# A nanobody against a Betaproteobacteria response regulator

The surface covered by this nanobody (VHH) lay on a response regulator from a Betaproteobacteria bacterium. It took in one face of a helix near the target's N terminus, along with a loop and the start of a helix near its C terminus, and it mixed hydrophobic with acidic side chains. Every structure and every effect on binding described here was computed rather than measured.

Target sequence: MRVLVIEDNVDLRDYLRLALESQEYEVFTARNGQEALGYLNGHPVDVVLTDLFMPEMDGIETISTVRKQFPSVRVVAMSGRPGVDYLSVARELGVACTLRKPFEIDELLAALKNLQP

Starting binder: EVQLVESGGGLVEAGGSLRLSCVASGLDSRHFIMAWFRQVPGQEREFVSHILSIGDISYYADSVKGRFTISRDNAKNAMYLQMNELKPDDTAVYYCAATRRISDDFNAQSGFNFWGQGTQVTVSS

Residues are numbered sequentially along each chain, not by an antibody scheme. Each mutant was made from, and compared with, the best design so far, called the incumbent.

## CDR1 and CDR2 along the N-terminal helix

For H31L in CDR1, the predicted consequence was improved binding. The histidine had touched target Ile105, whereas the leucine lay against target Ala19, and both made a backbone hydrogen bond to target Tyr15. A nonpolar side chain probably suited this hydrophobic stretch of helix, and the substitution was kept.

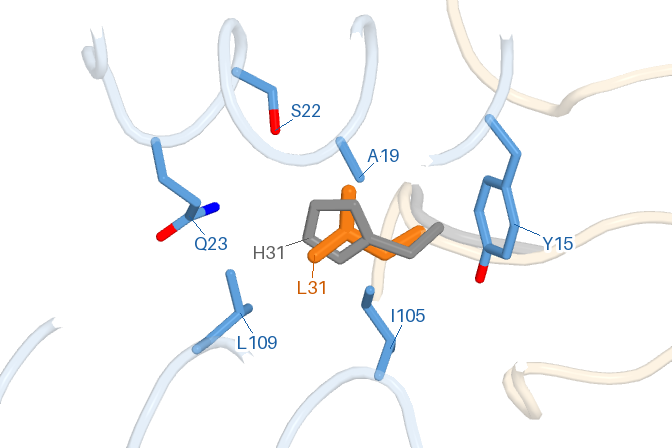
H31L near target Tyr15, Ala19 and Ile105, with the old side chain in gray, the new one in orange and target residues in blue. Throughout, dashed lines are the polar contacts of just the one model drawn; the text goes by what most predictions agree on, which may be fewer bonds.

Modelling of I54S+D56G in CDR2 gave improved binding to the target. Binder Ile54 had rested on target Leu18, which the serine only grazed, and position 56 had no lasting contact before or after. Elsewhere, binder Arg30 reached target Ser22, and binder Leu31 added target Gln23 and Leu109. Neither substitution could be credited alone, and both were carried forward.

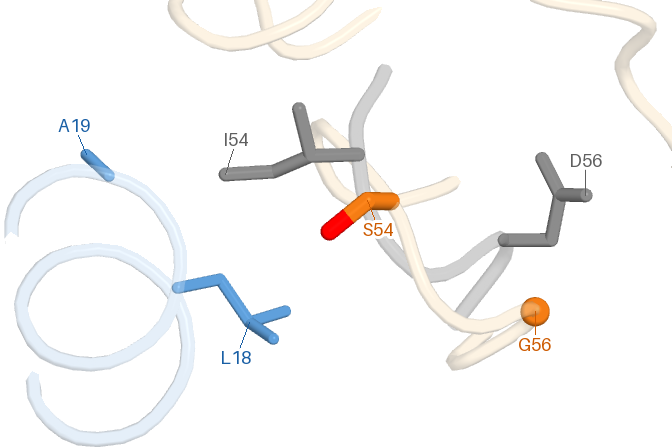
I54S+D56G with target Leu18 and Ala19.

Against the target, L31I made for a far worse predicted binder. The leucine had bonded to target Tyr15 and touched Ala19, Gln23 and Leu109, but the isoleucine merely brushed Tyr15. Binder Ile33 and Leu52 also lost that tyrosine. Branching next to the backbone may have unseated the loop, and Leu31 stayed.

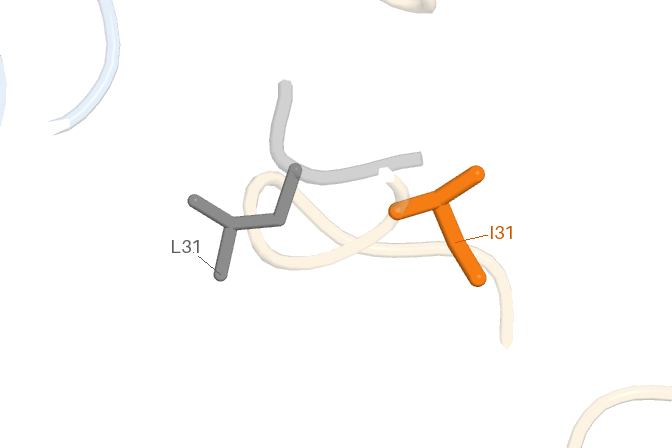
L31I, with the old binder laid onto the new pose and no target residue near enough to be drawn.

Bearing S54D in CDR2, the binder was predicted to bind more strongly. The aspartate settled against target Leu18, which the serine had hardly reached, and binder Arg100 gained close contact with target Asp106. A carboxylate is no obvious partner for leucine, so the benefit may have come through loop shape. This mutant became the incumbent.

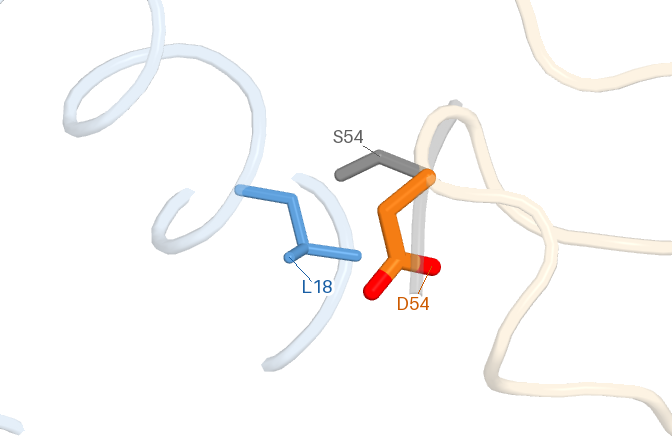
S54D beside target Leu18.

## CDR3 and CDR1 across the two helices

The computed consequence of R100F in CDR3 was that binding worsened greatly. The arginine had formed salt bridges with target Glu104 and Asp106 and lain against Ile105. Phenylalanine kept the main-chain hydrogen bond with target Ile105 and added a backbone bond to Tyr15, but offered the acids no charge. That was the likely cost, and Arg100 was retained.

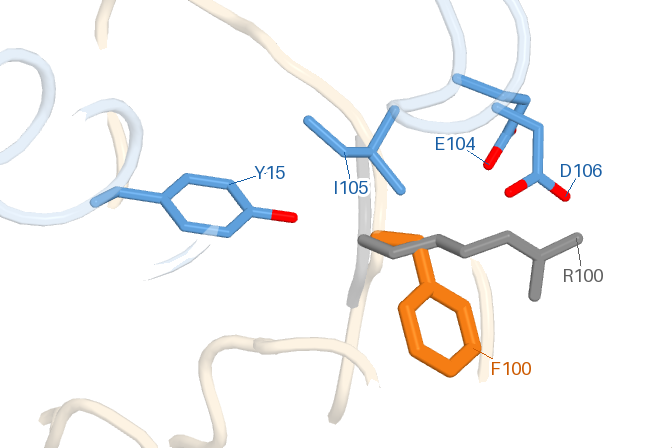
R100F with target Tyr15, Glu104, Ile105 and Asp106.

For R30G in CDR1, the model returned impaired binding. The arginine had leaned on target Ser22, while glycine made no stable contact, and the hydrogen bond from binder His50 to target Asp11 also disappeared. The missing side chain or a looser loop could have been responsible. The incumbent stood.

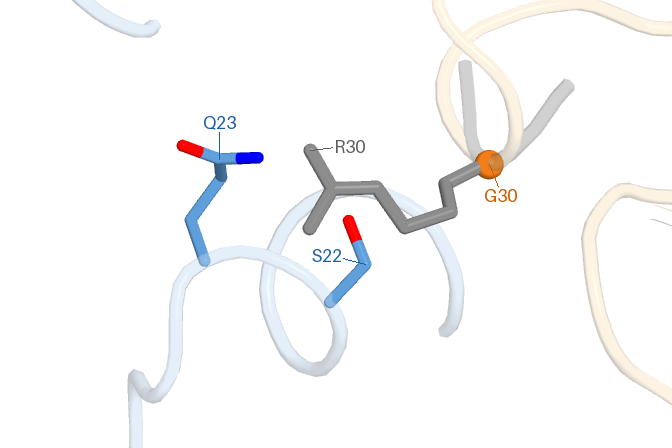
R30G near target Ser22 and Gln23.

L31W in CDR1 made for a much poorer binder in the prediction. Tryptophan preserved the backbone hydrogen bond to target Tyr15 but lost the leucine's contacts with Ala19 and Leu109. Together with the histidine and isoleucine results, this suggested that the site favored leucine's shape over hydrophobicity alone. The substitution was dropped.

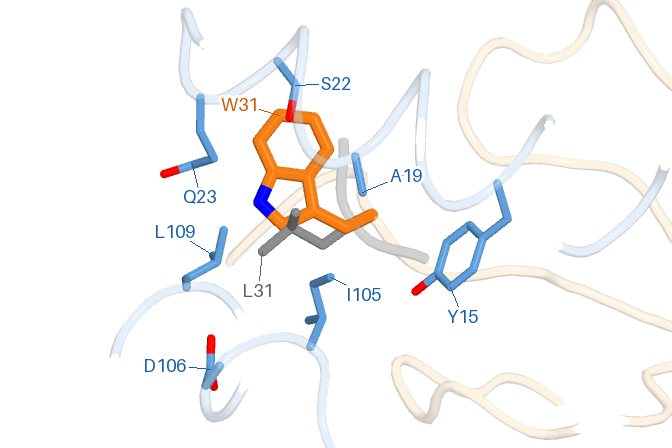
L31W with target Tyr15, Ala19, Ile105 and Leu109.

With I102M in CDR3, the binder was expected to bind less strongly. The isoleucine had sat among target Leu12, Tyr15, Lys101, Phe103 and Ile105. Methionine gained Leu16 and kept the main-chain bond with Phe103, but gave up Lys101 and Ile105, while binder Arg100 lost its salt bridge to target Glu104. The longer, more flexible chain perhaps fitted this pocket less well, and it was not adopted.

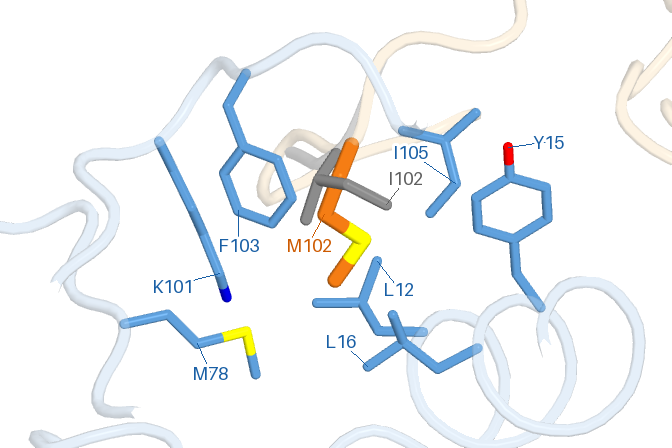
I102M among target Leu12, Tyr15, Leu16, Lys101, Phe103 and Ile105.

## The acidic patches and the Phe103 pocket

For Y59R in CDR2, the predicted consequence was that binding roughly held. The tyrosine had touched target Asp11 and hydrogen-bonded to Asp14. Arginine instead made a salt bridge with Asp11, which lost its hydrogen bond from binder His50. One set of polar contacts seemed to offset the other, and the incumbent kept Tyr59.

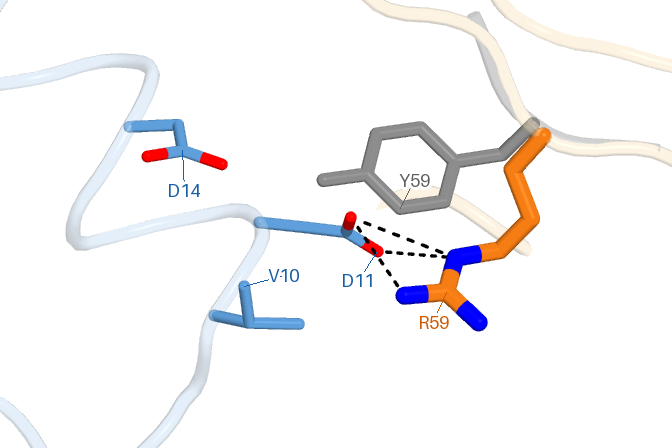
Y59R with target Val10, Asp11 and Asp14.

Model output for D54V+R101L, in CDR2 and CDR3, showed severely impaired binding. Valine touched target Leu18 as the aspartate had. Binder Arg101 had lain on target Pro102 and paired with Glu104, whereas the leucine touched Phe103 and Glu104 without a salt bridge. Losing that charge pair was a plausible cause, but the two effects could not be separated, and neither substitution was kept.

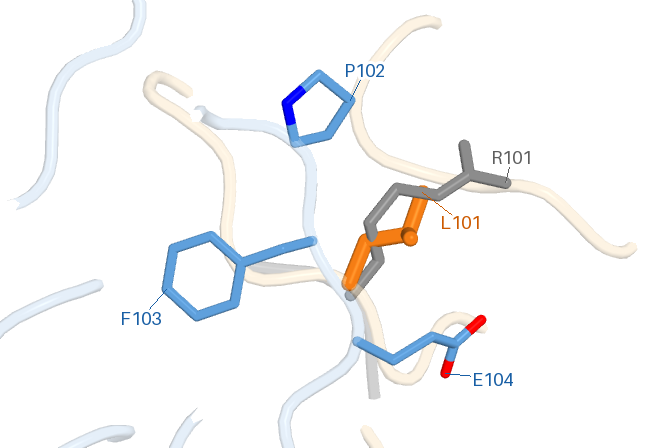
R101L with target Pro102, Phe103 and Glu104.

Against the target, I102V in CDR3 made for a better predicted binder. Valine retained target Phe103, including the main-chain bond, and Ile105, while exchanging Leu12, Tyr15 and Lys101 for Leu16. Binder Arg100 gained a backbone hydrogen bond to target Tyr15. Given the methionine result, a compact side chain may have let the loop seat more comfortably. Val102 entered the incumbent.

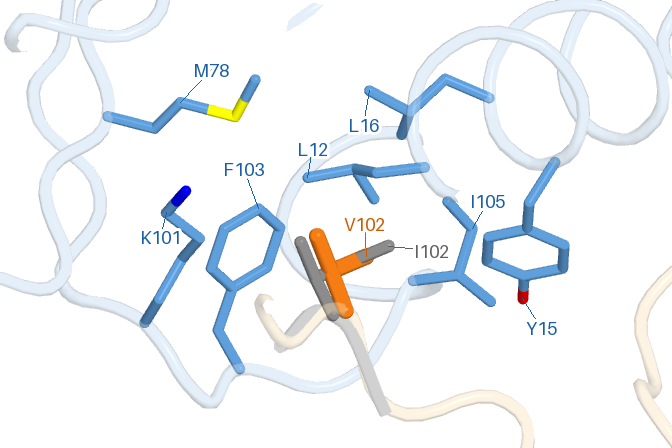
I102V among target Leu12, Tyr15, Leu16, Phe103 and Ile105.

Bearing S29L+R100F, in CDR1 and CDR3, the binder bound far less strongly in the model. Position 29 had no persistent target contact with either side chain. Phe100 lay against target Glu104 and Ile105 but lacked the arginine's salt bridge to Asp106, and binder Arg101 lost its bridge to Glu104. The result matched that of R100F alone, though a contribution from S29L could not be excluded. Both were discarded.

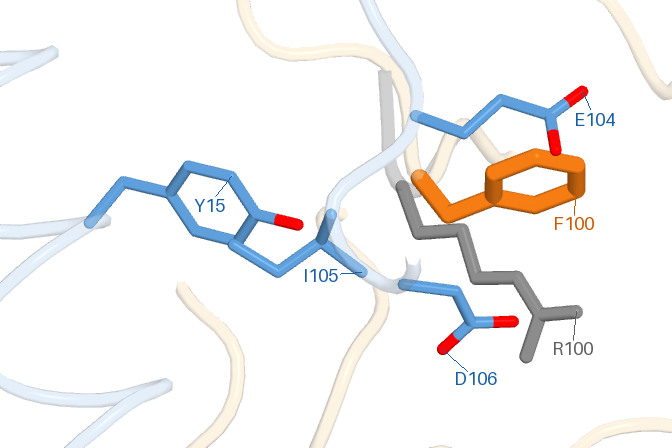
R100F near target Tyr15, Glu104, Ile105 and Asp106.

## Around target Tyr15, Leu18 and Asp106

The modelled consequence of F32P in CDR1 was much worse binding. The phenylalanine had made no consistent target contact. Proline did touch target Tyr15, but the neighboring binder Leu31 lost both its backbone bond to Tyr15 and its contact with Ala19. Proline restricts the backbone and probably bent the loop out of position, so Phe32 remained.

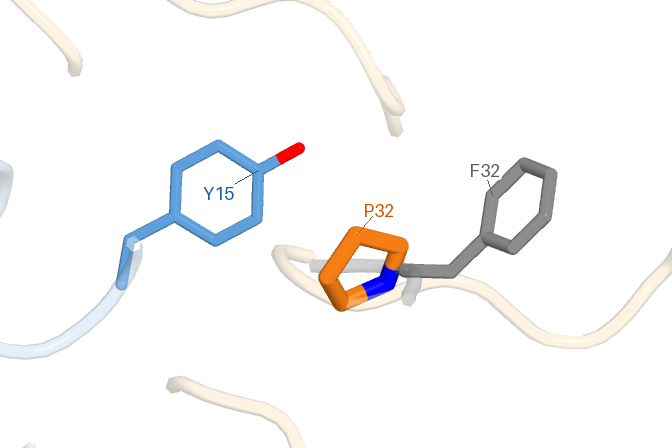
F32P beside target Tyr15.

For D54N in CDR2, the model gave essentially unaltered binding. Asparagine rested on target Leu18 just as aspartate had, and binder Leu52 picked up target Tyr15. The two side chains are similar in shape, which suggested that the negative charge was dispensable. The incumbent kept Asp54.

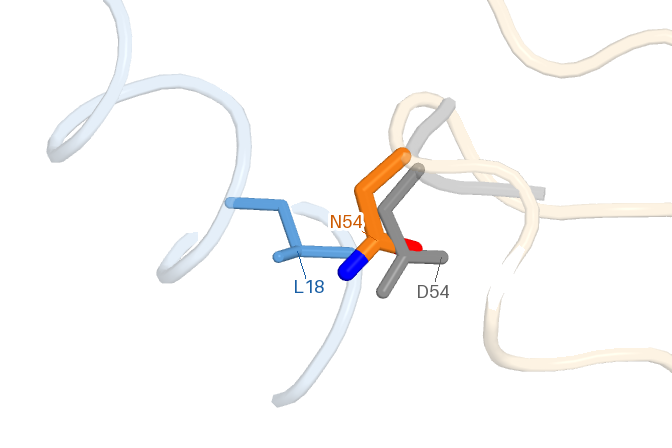
D54N beside target Leu18.

G55T+R100F, in CDR2 and CDR3, made for a far weaker predicted binder. Position 55 formed no stable target contact before or after, and Phe100 kept the backbone bonds but not the salt bridge to target Asp106. Binder Arg30 left target Ser22 to pair with Asp106, apparently without compensating, and binder Asp54 lost target Leu18. The share owed to G55T was unknown, and the pair was set aside.

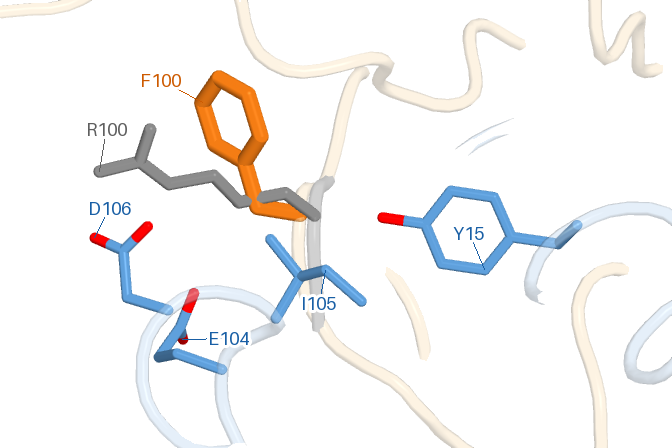
R100F shown with target Tyr15, Glu104, Ile105 and Asp106.

Carrying I57T in CDR2, the binder had about the same predicted binding strength. The isoleucine had lain against target Asp14, which the threonine only skimmed, and no other contact changed. This pairing of a nonpolar side chain with an acid seemed to contribute little. Ile57 stayed.

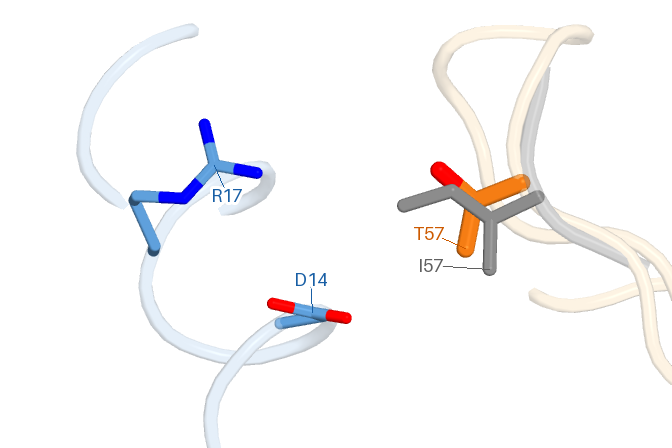
I57T with target Asp14 and Arg17.

For R100F alone, now alongside Val102, the computed consequence was sharply worse binding. The backbone bonds to target Tyr15 and Ile105 survived, but the salt bridge to Asp106 and the side-chain contact with Ile105 did not. Every mutant containing Phe100 had lost that bridge, which supported a role for the positive charge. The incumbent was unchanged.

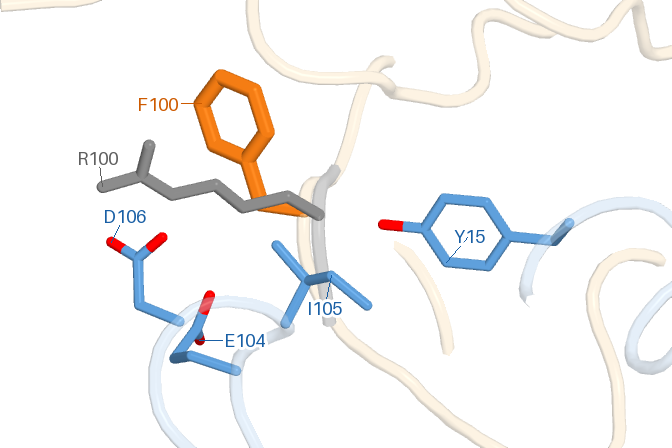
R100F beside target Tyr15, Glu104, Ile105 and Asp106.

Modelling of D54S in CDR2 gave greatly impaired binding. Serine still touched target Leu18, as the aspartate had, and binder Val102 gained target Leu12, so the contacts did not explain the loss. Its direction did agree with the earlier S54D result, and Asp54 was retained.

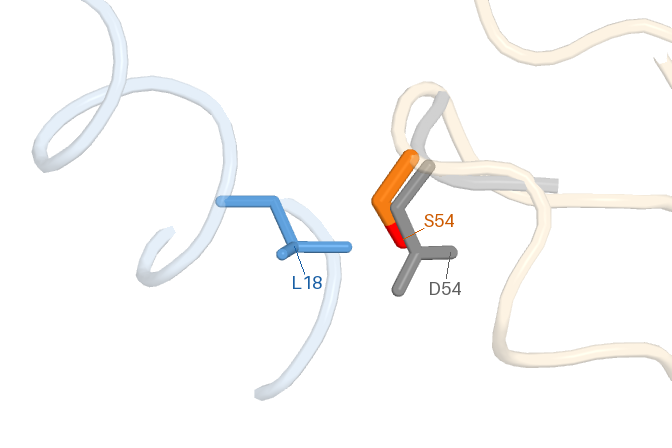
D54S beside target Leu18.

## The interface as a whole

The best design was the incumbent established by I102V. It differed from the start by H31L+I54D+D56G+I102V and was predicted to bind far better, with a confidently modelled interface.

Final binder: EVQLVESGGGLVEAGGSLRLSCVASGLDSRLFIMAWFRQVPGQEREFVSHILSDGGISYYADSVKGRFTISRDNAKNAMYLQMNELKPDDTAVYYCAATRRVSDDFNAQSGFNFWGQGTQVTVSS

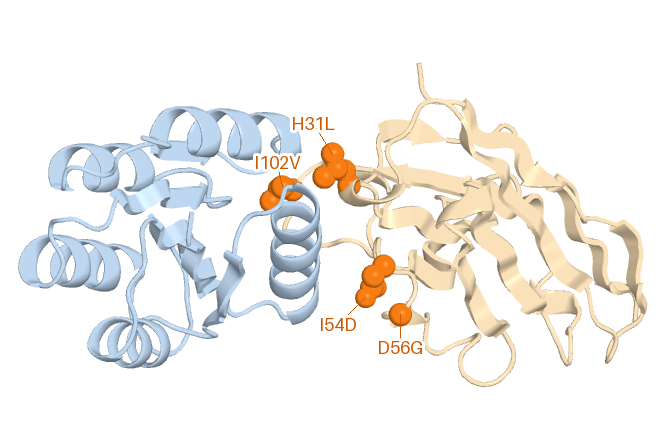
The final complex, with the target in pale blue, the binder in pale orange and the side chains that differ from the start as orange spheres.

The predictions favored a binder that covered the hydrophobic surface around target Tyr15 with well-fitted side chains. That meant leucine at binder position 31, against target Ala19, and a compact valine at 102, against target Leu16, Phe103 and Ile105. Binder Ile33 and Phe106 also touched Tyr15 but were never varied. Main-chain hydrogen bonds tied CDR3 to target Phe103 and Ile105, and arginine was favored at binder position 100, opposite target Asp106. Binder Arg101 paired with target Glu104, although it was tested only in a double mutant.

At the edges, the predictions preferred arginine to glycine at binder position 30 and favored aspartate or asparagine at 54, while tolerating threonine at 57 and arginine at 59. They disfavored isoleucine or tryptophan at 31, proline at 32, serine at 54, methionine at 102 and, in every background tried, phenylalanine in place of Arg100.